# Nanobody edits against leucine-rich repeat-containing protein 74A-like

The target was leucine-rich repeat-containing protein 74A-like, from Percomorphaceae.

Target sequence (possibly a single domain): MLGRSCLEFLDLSWNRLRGASSLFAALKVNSTLKQLLLSHSSLGGTEAKCLSQALTENRTLELLDLSANTMDDEAAGLLSLGLTSNPTLRVLKLVYNPMTNTGALSLLKAALSNKSALENLDISSVFVNEDFVEMLTEARRRRRPALDVQHSAMSFVTRNLTALQVFKESLAERNMSVMDFFKALDKEGSRQVSTADFRKAVKEANLPLDQHQLGWLVRKFDGKCTCRIAYSQFADI

Starting nanobody binder (numbered sequentially): QVQLQESGGGLVQAGGSLRLSCAVSGILVSISNNYWYRQAPGKQRELVAIIEPGDSTGYADSAKGRFTISRDNTKNTVYLQMDNLKPEDTAVYYCNAVTAEDQYWGQGTQVTVSS

Predicted starting complex, target first:
Amino acid sequence: MLGRSCLEFLDLSWNRLRGASSLFAALKVNSTLKQLLLSHSSLGGTEAKCLSQALTENRTLELLDLSANTMDDEAAGLLSLGLTSNPTLRVLKLVYNPMTNTGALSLLKAALSNKSALENLDISSVFVNEDFVEMLTEARRRRRPALDVQHSAMSFVTRNLTALQVFKESLAERNMSVMDFFKALDKEGSRQVSTADFRKAVKEANLPLDQHQLGWLVRKFDGKCTCRIAYSQFADI
Amino acid sequence: QVQLQESGGGLVQAGGSLRLSCAVSGILVSISNNYWYRQAPGKQRELVAIIEPGDSTGYADSAKGRFTISRDNTKNTVYLQMDNLKPEDTAVYYCNAVTAEDQYWGQGTQVTVSS
Repeated sequence: MLGRSCLEFLDLSWNRLRGASSLFAALKVNSTLKQLLLSHSSLGGTEAKCLSQALTENRTLELLDLSANTMDDEAAGLLSLGLTSNPTLRVLKLVYNPMTNTGALSLLKAALSNKSALENLDISSVFVNEDFVEMLTEARRRRRPALDVQHSAMSFVTRNLTALQVFKESLAERNMSVMDFFKALDKEGSRQVSTADFRKAVKEANLPLDQHQLGWLVRKFDGKCTCRIAYSQFADI
Repeated sequence: QVQLQESGGGLVQAGGSLRLSCAVSGILVSISNNYWYRQAPGKQRELVAIIEPGDSTGYADSAKGRFTISRDNTKNTVYLQMDNLKPEDTAVYYCNAVTAEDQYWGQGTQVTVSS
């Protein structure tokens, strides 16, 4: 049915699609459809596999919206297989899907394939790490300056939360208070620790604080910039 | 270790209200994407609501206007207020938290809406 139509635009968003595999089988051979909207359609890994297979063959679809589905990292990986070899898709939207940086990287690598013509990857709700940002930045500088990727950044999000809250919560996961951390570091019992020793201890404990958060936290504890933290004053934080 | 614990489900008559809670430990709800999903028997799991850092929200069409997602950062808890409940809202409701590195799911809480 779809495979032999003149239809250029199809919006099946907000539907619990029965027979999505039939739709994607038809998409595989269709040569007219340019935009397919499937947001809010309860699509997950099974559908991602079928859609990936369709993308491997389809040469006319330019926009695909899969926002607000159940596309996790496994589904993103499956989609990436089809995306890698598709030379005509220009816009892929996957906002509000439960994927992590792993799925985001799979999609980015596929979008950077020599065969891909993708211009916009919208994963604006997905947090990415430094490896993702470095890969995108280098790719935009060298090969794909027009590629637009919308994503969330872990470090930007954490700047809206005090590093103290991150510090306290990470210690609480290990059954430690802030005072316990400082007391363990203060081997001489002087009730002070150097900011250098504090930085080292945070890194050696592998606490989830990036360089900017750690700097802000040091400033919080050593507000007078003495390079010493007199930590007994923080007993009730 | 990260744990998500849903509560507040149960049996309610059509037109009634329930408030689901998702108590989170091990990560901060303020810096993760927090979702509510639901799954009715024999159906695929579907997105109901999302709240992002900075309190931007989104809803499925079936929930819009009736359900409200919210978050209390001091209690590290995500809520789903469900008003004007209908029998088709009967499902197991799951909370989900997604960070850059991992995603986490609760075990679910049953919501049953009788006619």

All structures and binding effects described here are model predictions, and experiments might show something different.

## 1. A100Y

The first mutant carried A100Y in CDR3. Binder Ala100 had packed against target Phe127 and Val128 and shared a backbone hydrogen bond with target Asn101. The edit was predicted to be deleterious and was dropped. The mutant could not be placed with confidence, perhaps because an aromatic ring was too large for this position.

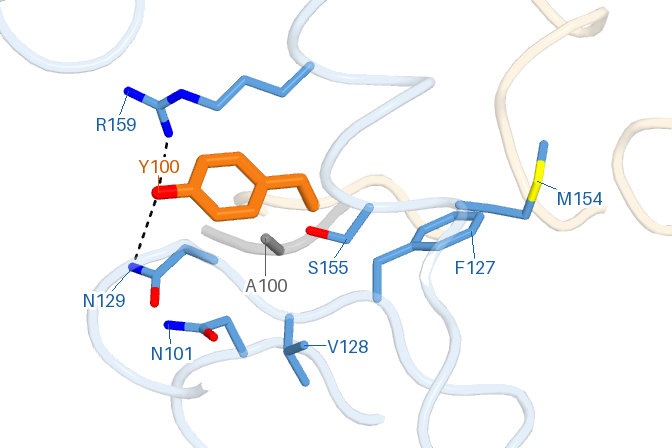
A100Y near target Asn101, Phe127 and Val128, with the old side chain in gray, the new one in orange and target residues in blue. Here and below, any dashes link polar atoms that lie close in one sampled model; the discussion ignores those that don't recur across predictions.

## 2. E101Q

E101Q replaced a CDR3 glutamate that only grazed target Thr100 and Asn129. By the model, this mutant was less likely to bind, so Glu101 stayed. No reliable binding arrangement emerged. Since glutamine has nearly the same shape, the negative charge may have mattered, although such light contacts did not show how.

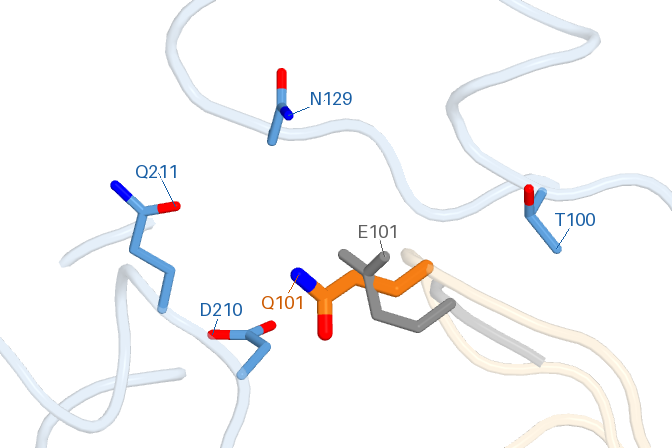
E101Q with target Thr100, Asn129, Asp210 and Gln211.

## 3. A100T

A100T changed the CDR3 alanine that lay against target Phe127 and Val128 and bonded to the backbone of target Asn101. It was predicted to be beneficial, and the mutant became the parent sequence for further edits. Threonine kept those contacts and also reached target Asn129, while binder Tyr37 gained packing on target Pro98. A small branched side chain probably filled space that alanine left open, without the bulk of tyrosine.

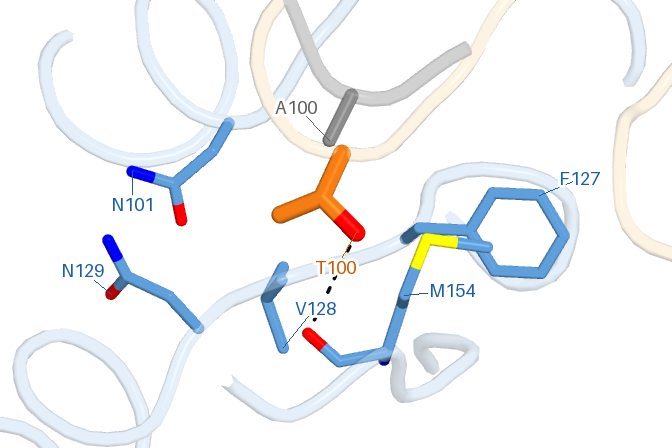
A100T beside target Asn101, Phe127, Val128 and Asn129.

## 4. E52D

In CDR2, E52D shortened a glutamate that lightly touched target Tyr96 and Ser125 in the parent sequence. The prediction was deleterious, and the edit was discarded. Aspartate made no persistent target contact. With the charge unchanged, the loss of reach was the likely cause.

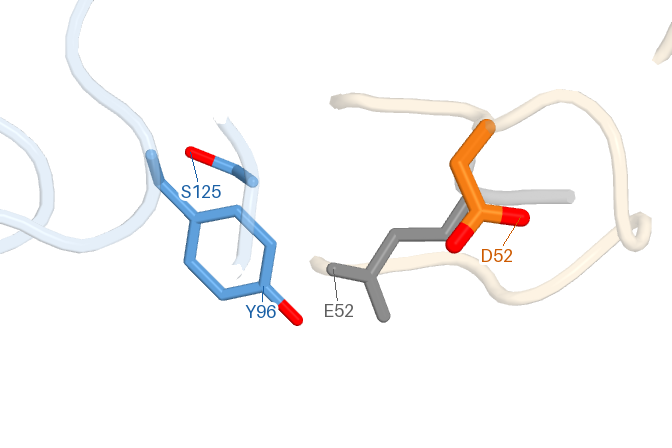
E52D near target Tyr96 and Ser125.

## 5. T100S

T100S removed the methyl group of binder Thr100, which packed on target Phe127, Val128 and Asn129 and held the backbone bond to target Asn101. The model rated the mutant less likely to bind than the parent sequence, which was retained. Its position on the target was uncertain. Serine still offered a hydroxyl, so threonine's advantage seemed to come from its methyl group or branched shape.

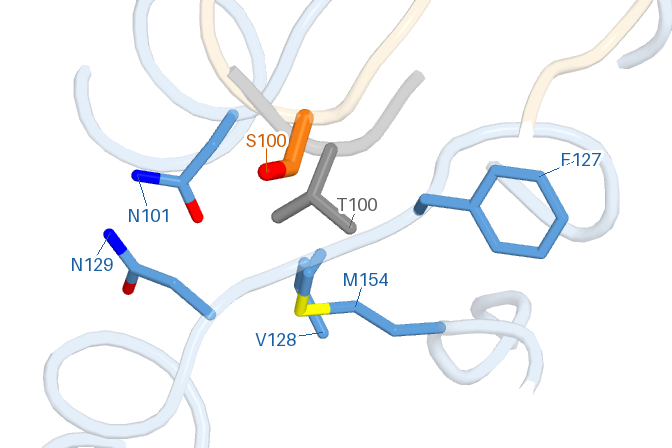
T100S with target Asn101, Phe127, Val128 and Asn129.

## 6. Y35G

Binder Tyr35, in CDR1, packed on target Tyr96 and hydrogen-bonded to the backbone of target Asn97. Replacing it through Y35G was predicted to be strongly deleterious, and the tyrosine was kept. No dependable complex was obtained. Glycine could supply neither the ring nor the hydroxyl, and may also have loosened the binder's local structure.

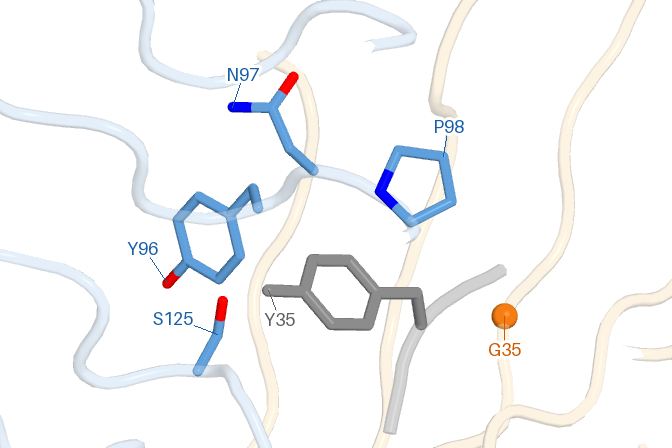
Y35G beside target Tyr96, Asn97 and Pro98.

## 7. G26Q, T99S and Q103N

This mutant combined G26Q in CDR1 with T99S and Q103N in CDR3. Binder Gly26 had no stable contact, Thr99 brushed target Thr100 and Phe127, and Gln103 brushed target Asp72, Pro98 and Thr100. The mutant was far more likely to bind, by the model, and became the parent sequence.

Binder Asn103 hydrogen-bonded to the backbone of target Pro98, and binder Tyr37 gained a bond to the backbone of target Asn69. Binder Gln26 just reached target Thr162, while Ser99 kept its predecessor's light contacts. The shorter amide at position 103 may have been better placed for bonding, but no edit could be credited individually.

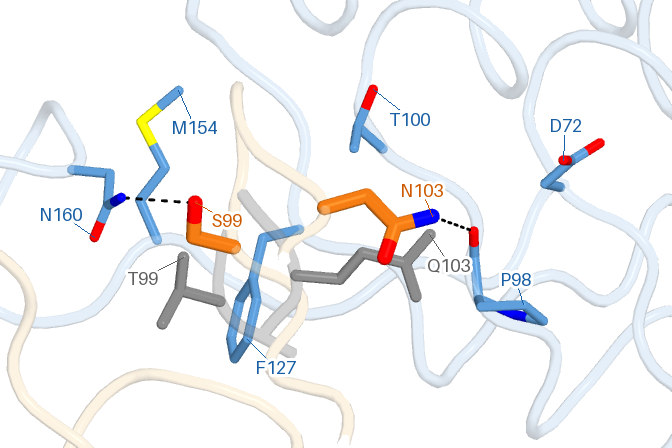
Q103N and T99S with target Asp72, Pro98, Thr100 and Phe127.

## 8. I31R

I31R put arginine in place of a CDR1 isoleucine that made only glancing contact with target Phe127 in the parent sequence. Predicted to be beneficial, it was carried forward. Arg31 hydrogen-bonded to the backbone of target Val157 and packed on target Asn160. Binder Ile27 also gained packing on that asparagine, and the backbone of binder Leu28 bonded to it. The long, polar-tipped side chain plausibly helped seat CDR1 on this loop, even though binder Lys43 now lay near the like charge of target Arg18.

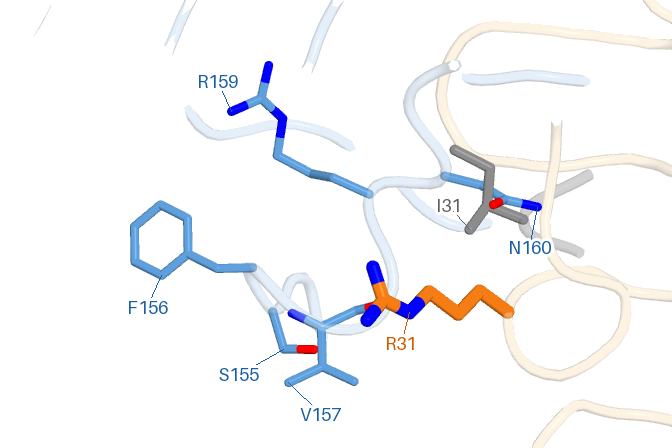
I31R near target Val157, Arg159 and Asn160.

## 9. S99Q

S99Q lengthened a CDR3 serine that was in marginal contact with target Thr100, Phe127 and Asn160. The model made this mutant much less likely to bind, and it was set aside. It could not be positioned reliably. Both serine and threonine had been accommodated here, suggesting that there was room only for a short side chain.

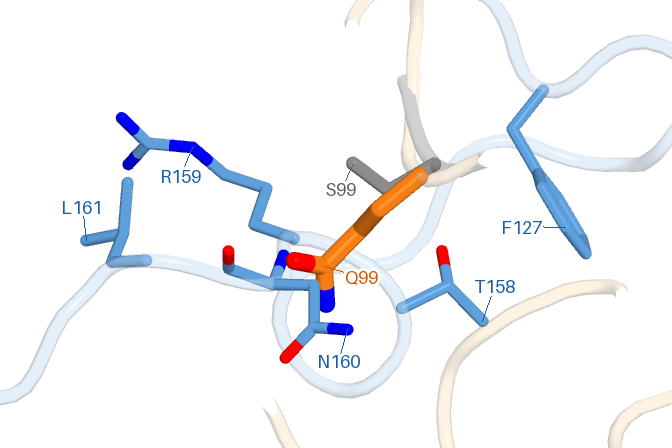
S99Q laid onto the parent sequence's pose, with target Phe127, Arg159 and Asn160.

## 10. I27M, L28R and R31L

I27M, L28R and R31L were made together in CDR1. Binder Ile27 had packed on target Asn160 and Thr162, and Leu28 had packed on target Trp216 while bonding through its backbone to Asn160. Binder Arg31 had engaged target Val157 and Asn160. The combination was predicted to be deleterious and was not kept.

Met27 had no lasting contact, Arg28 lay against target Val166 instead, and Leu31 only skimmed target Phe127, Met154 and Thr162. In the binder framework, Asn73 and Thr74 lost backbone bonds to target His212, and Asn76 left target Trp216. Disengagement from both Asn160 and this helix probably accounted for the result, though the edits' separate effects were unresolved.

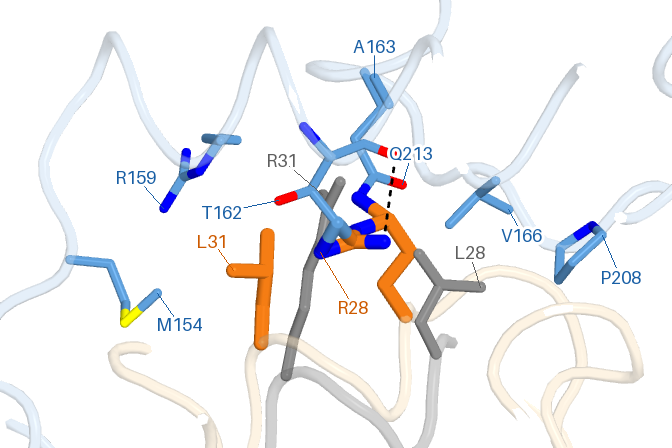
L28R and R31L with target Met154, Thr162 and Val166.

## 11. Y59L

Y59L exchanged a CDR2 tyrosine that had only slight contact with target Trp14. The edit was predicted to be neutral, and the parent sequence stood. Leucine made no consistent contact, and binder Lys43 no longer sat near target Arg18. The ring at this position apparently contributed little.

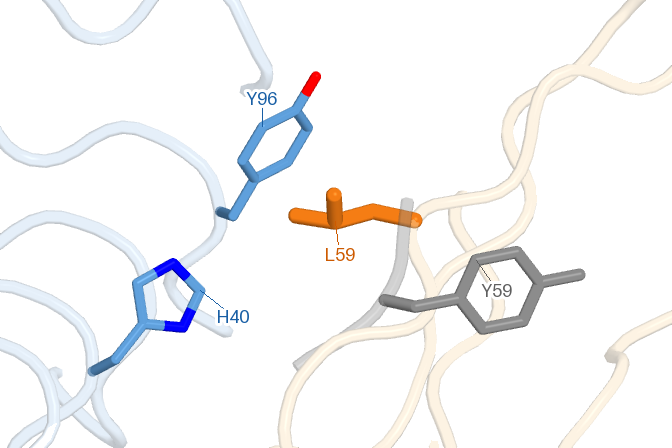
Y59L near target His40 and Tyr96.

## 12. Y35R

Y35R replaced the CDR1 tyrosine that rested on target Tyr96 and bonded to the backbone of target Asn97. Binding became far less likely, according to the model, so Tyr35 remained.

Arginine preserved the bond to Asn97 but not the packing on Tyr96. Binder Tyr37 lost its contacts with target Asn69 and Pro98, and binder Arg31 lost its bond to target Val157, although binder Gln44 gained packing on target Ser42. Together with the glycine mutant, this suggested that the aromatic ring was important and a hydrogen bond alone was insufficient.

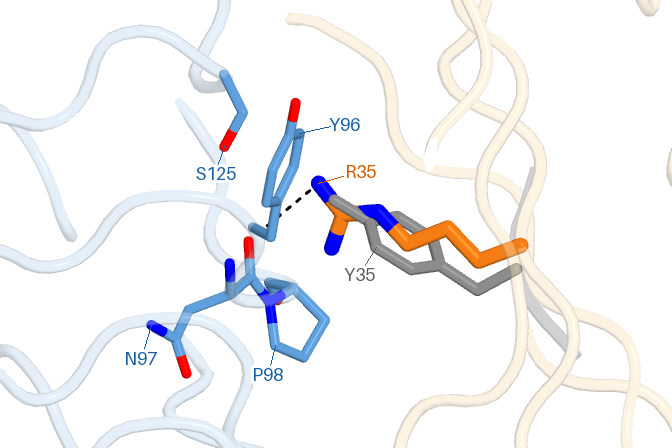
Y35R beside target Tyr96, Asn97 and Pro98.

## 13. S32Y

Binder Ser32, in CDR1, sat at the fringe of target Phe127 and Asn160 before the edit S32Y. A deleterious effect was predicted, and the serine was retained. Tyrosine found no steady partner, and the binder shifted on the target. Binder Ile27 and Leu28 lost their contacts with Asn160, and Leu28 also left target Trp216. The larger side chain seemed to have displaced the loop.

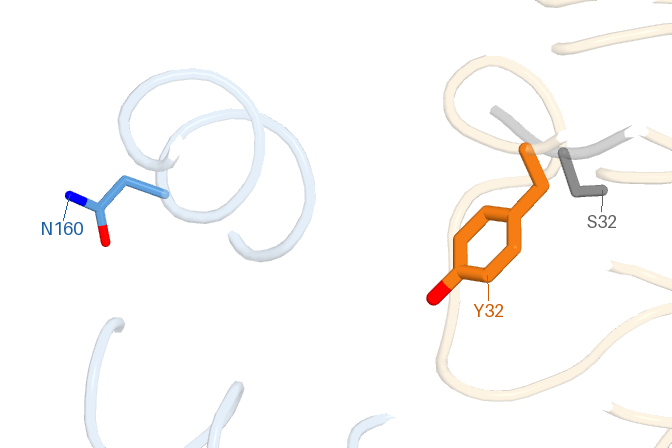
S32Y with target Asn160.

## 14. V98R

V98R introduced arginine at a CDR3 valine that packed against target Pro98 and Thr100. This edit was predicted to be highly deleterious and was rejected. The model gave no trustworthy placement. A long, charged side chain was probably a poor substitute for a compact hydrophobic one against the proline ring.

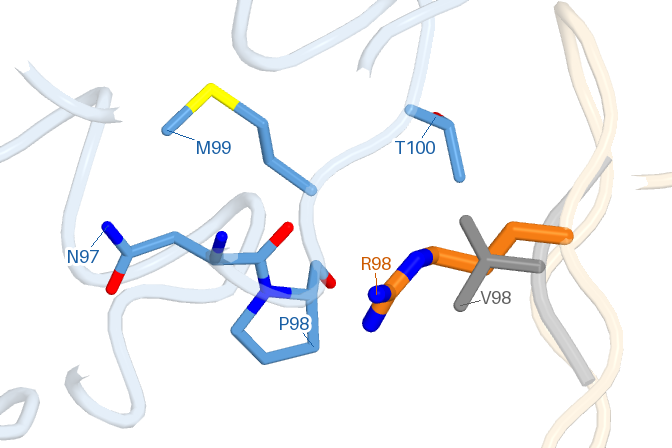
V98R near target Pro98, Met99 and Thr100.

## 15. D102S

D102S removed the charge from a CDR3 aspartate that lightly contacted target Thr100. The mutant was more likely to bind, by the model, and replaced the parent sequence.

Serine's own contact was equally light, but its neighbors gained hydrogen bonds: binder Ser99 to the backbone of target Arg159, and binder Thr100 to the backbone and side chain of target Thr158. Binder Arg31 lost its bond to target Val157, and binder Lys43 was no longer close to target Arg18. The benefit appeared indirect, perhaps because a smaller, neutral residue let CDR3 settle against the target.

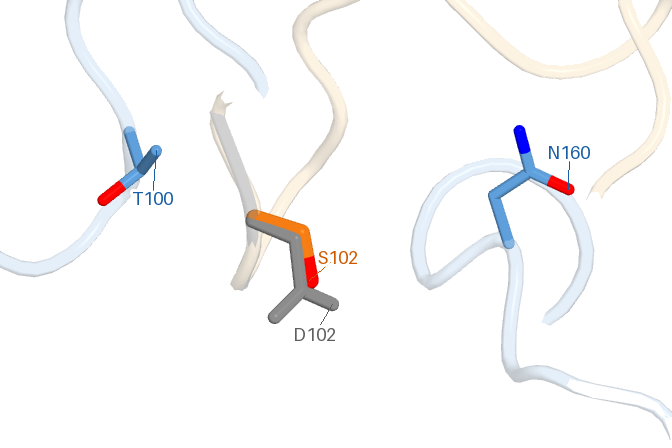
D102S with target Thr100 and Asn160.

## 16. L28N, N33S and T100H

This mutant paired L28N and N33S in CDR1 with T100H in CDR3. Binder Leu28 had bonded to target Asn160 and packed on target Asp210, His212, Gln213 and Trp216. Binder Asn33 had bonded to the backbone of target Ser125 and packed on Phe127. Binder Thr100 had hydrogen-bonded to target Asn101 and Thr158 and packed against target residues 127–129 and Arg159.

Together the edits were predicted to be severely deleterious, and none was adopted. No convincing complex resulted. Histidine may have been too bulky, as tyrosine had seemed to be, but losing the leucine or asparagine could equally have been responsible.

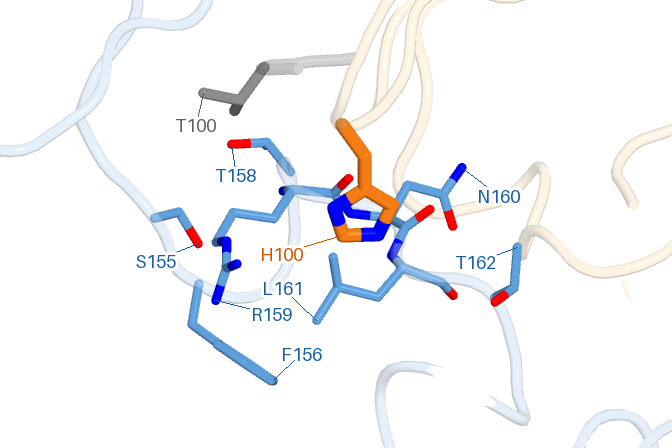
T100H laid onto the parent sequence's pose, with target Thr158, Arg159 and Asn160.

## The best design and what the predictions favored

The best design was mutant 15, which carried G26Q, I31R, T99S, A100T, Q103N and D102S. Its interface was modelled with confidence, and it was predicted to be far more likely to bind than the starting nanobody.

Final sequence: QVQLQESGGGLVQAGGSLRLSCAVSQILVSRSNNYWYRQAPGKQRELVAIIEPGDSTGYADSAKGRFTISRDNTKNTVYLQMDNLKPEDTAVYYCNAVSTESNYWGQGTQVTVSS

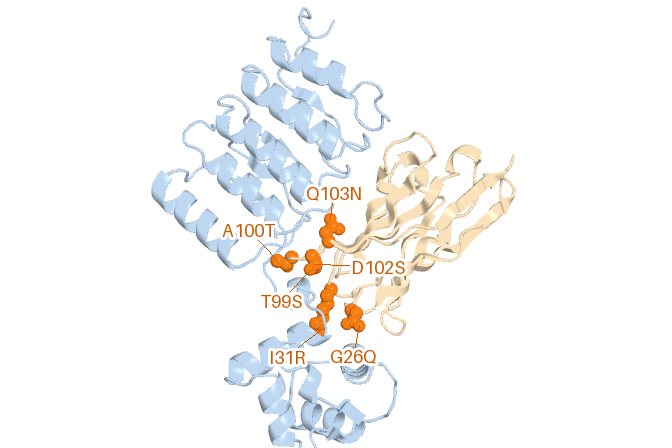
The final complex, with the target in pale blue, the binder in pale orange and side chains that differ from the start as orange spheres.

The predictions favored a compact CDR3 that hydrogen-bonded to exposed target backbone. Binder position 98 suited valine against target Pro98, position 99 a short side chain, and position 100 threonine beside target Phe127 and Thr158. Glutamate was preferred at binder position 101, where it finally bonded to target Asn129, and serine at 102. Binder Asn103 bonded to the backbone of target Pro98, though it was introduced only alongside other edits.

In CDR1, the model favored tyrosine at position 35 against target Tyr96, arginine at 31 beside target Val157 and Asn160, and a small residue at 32. Binder Ile27, Leu28 and Asn33 contacted target Asn160, Trp216 and Phe127, respectively, but were never changed singly. In CDR2, Glu52 was preferred to aspartate, while position 59 tolerated leucine. Framework contacts, including binder Tyr37 on target Pro98 and a salt bridge from binder Glu46 to target Arg16, went untested.

Overall, the predictions argued against bulky side chains at binder positions 32 and 98–100, against trimming Thr100 or neutralizing Glu101, and especially against giving up the aromatic ring of Tyr35.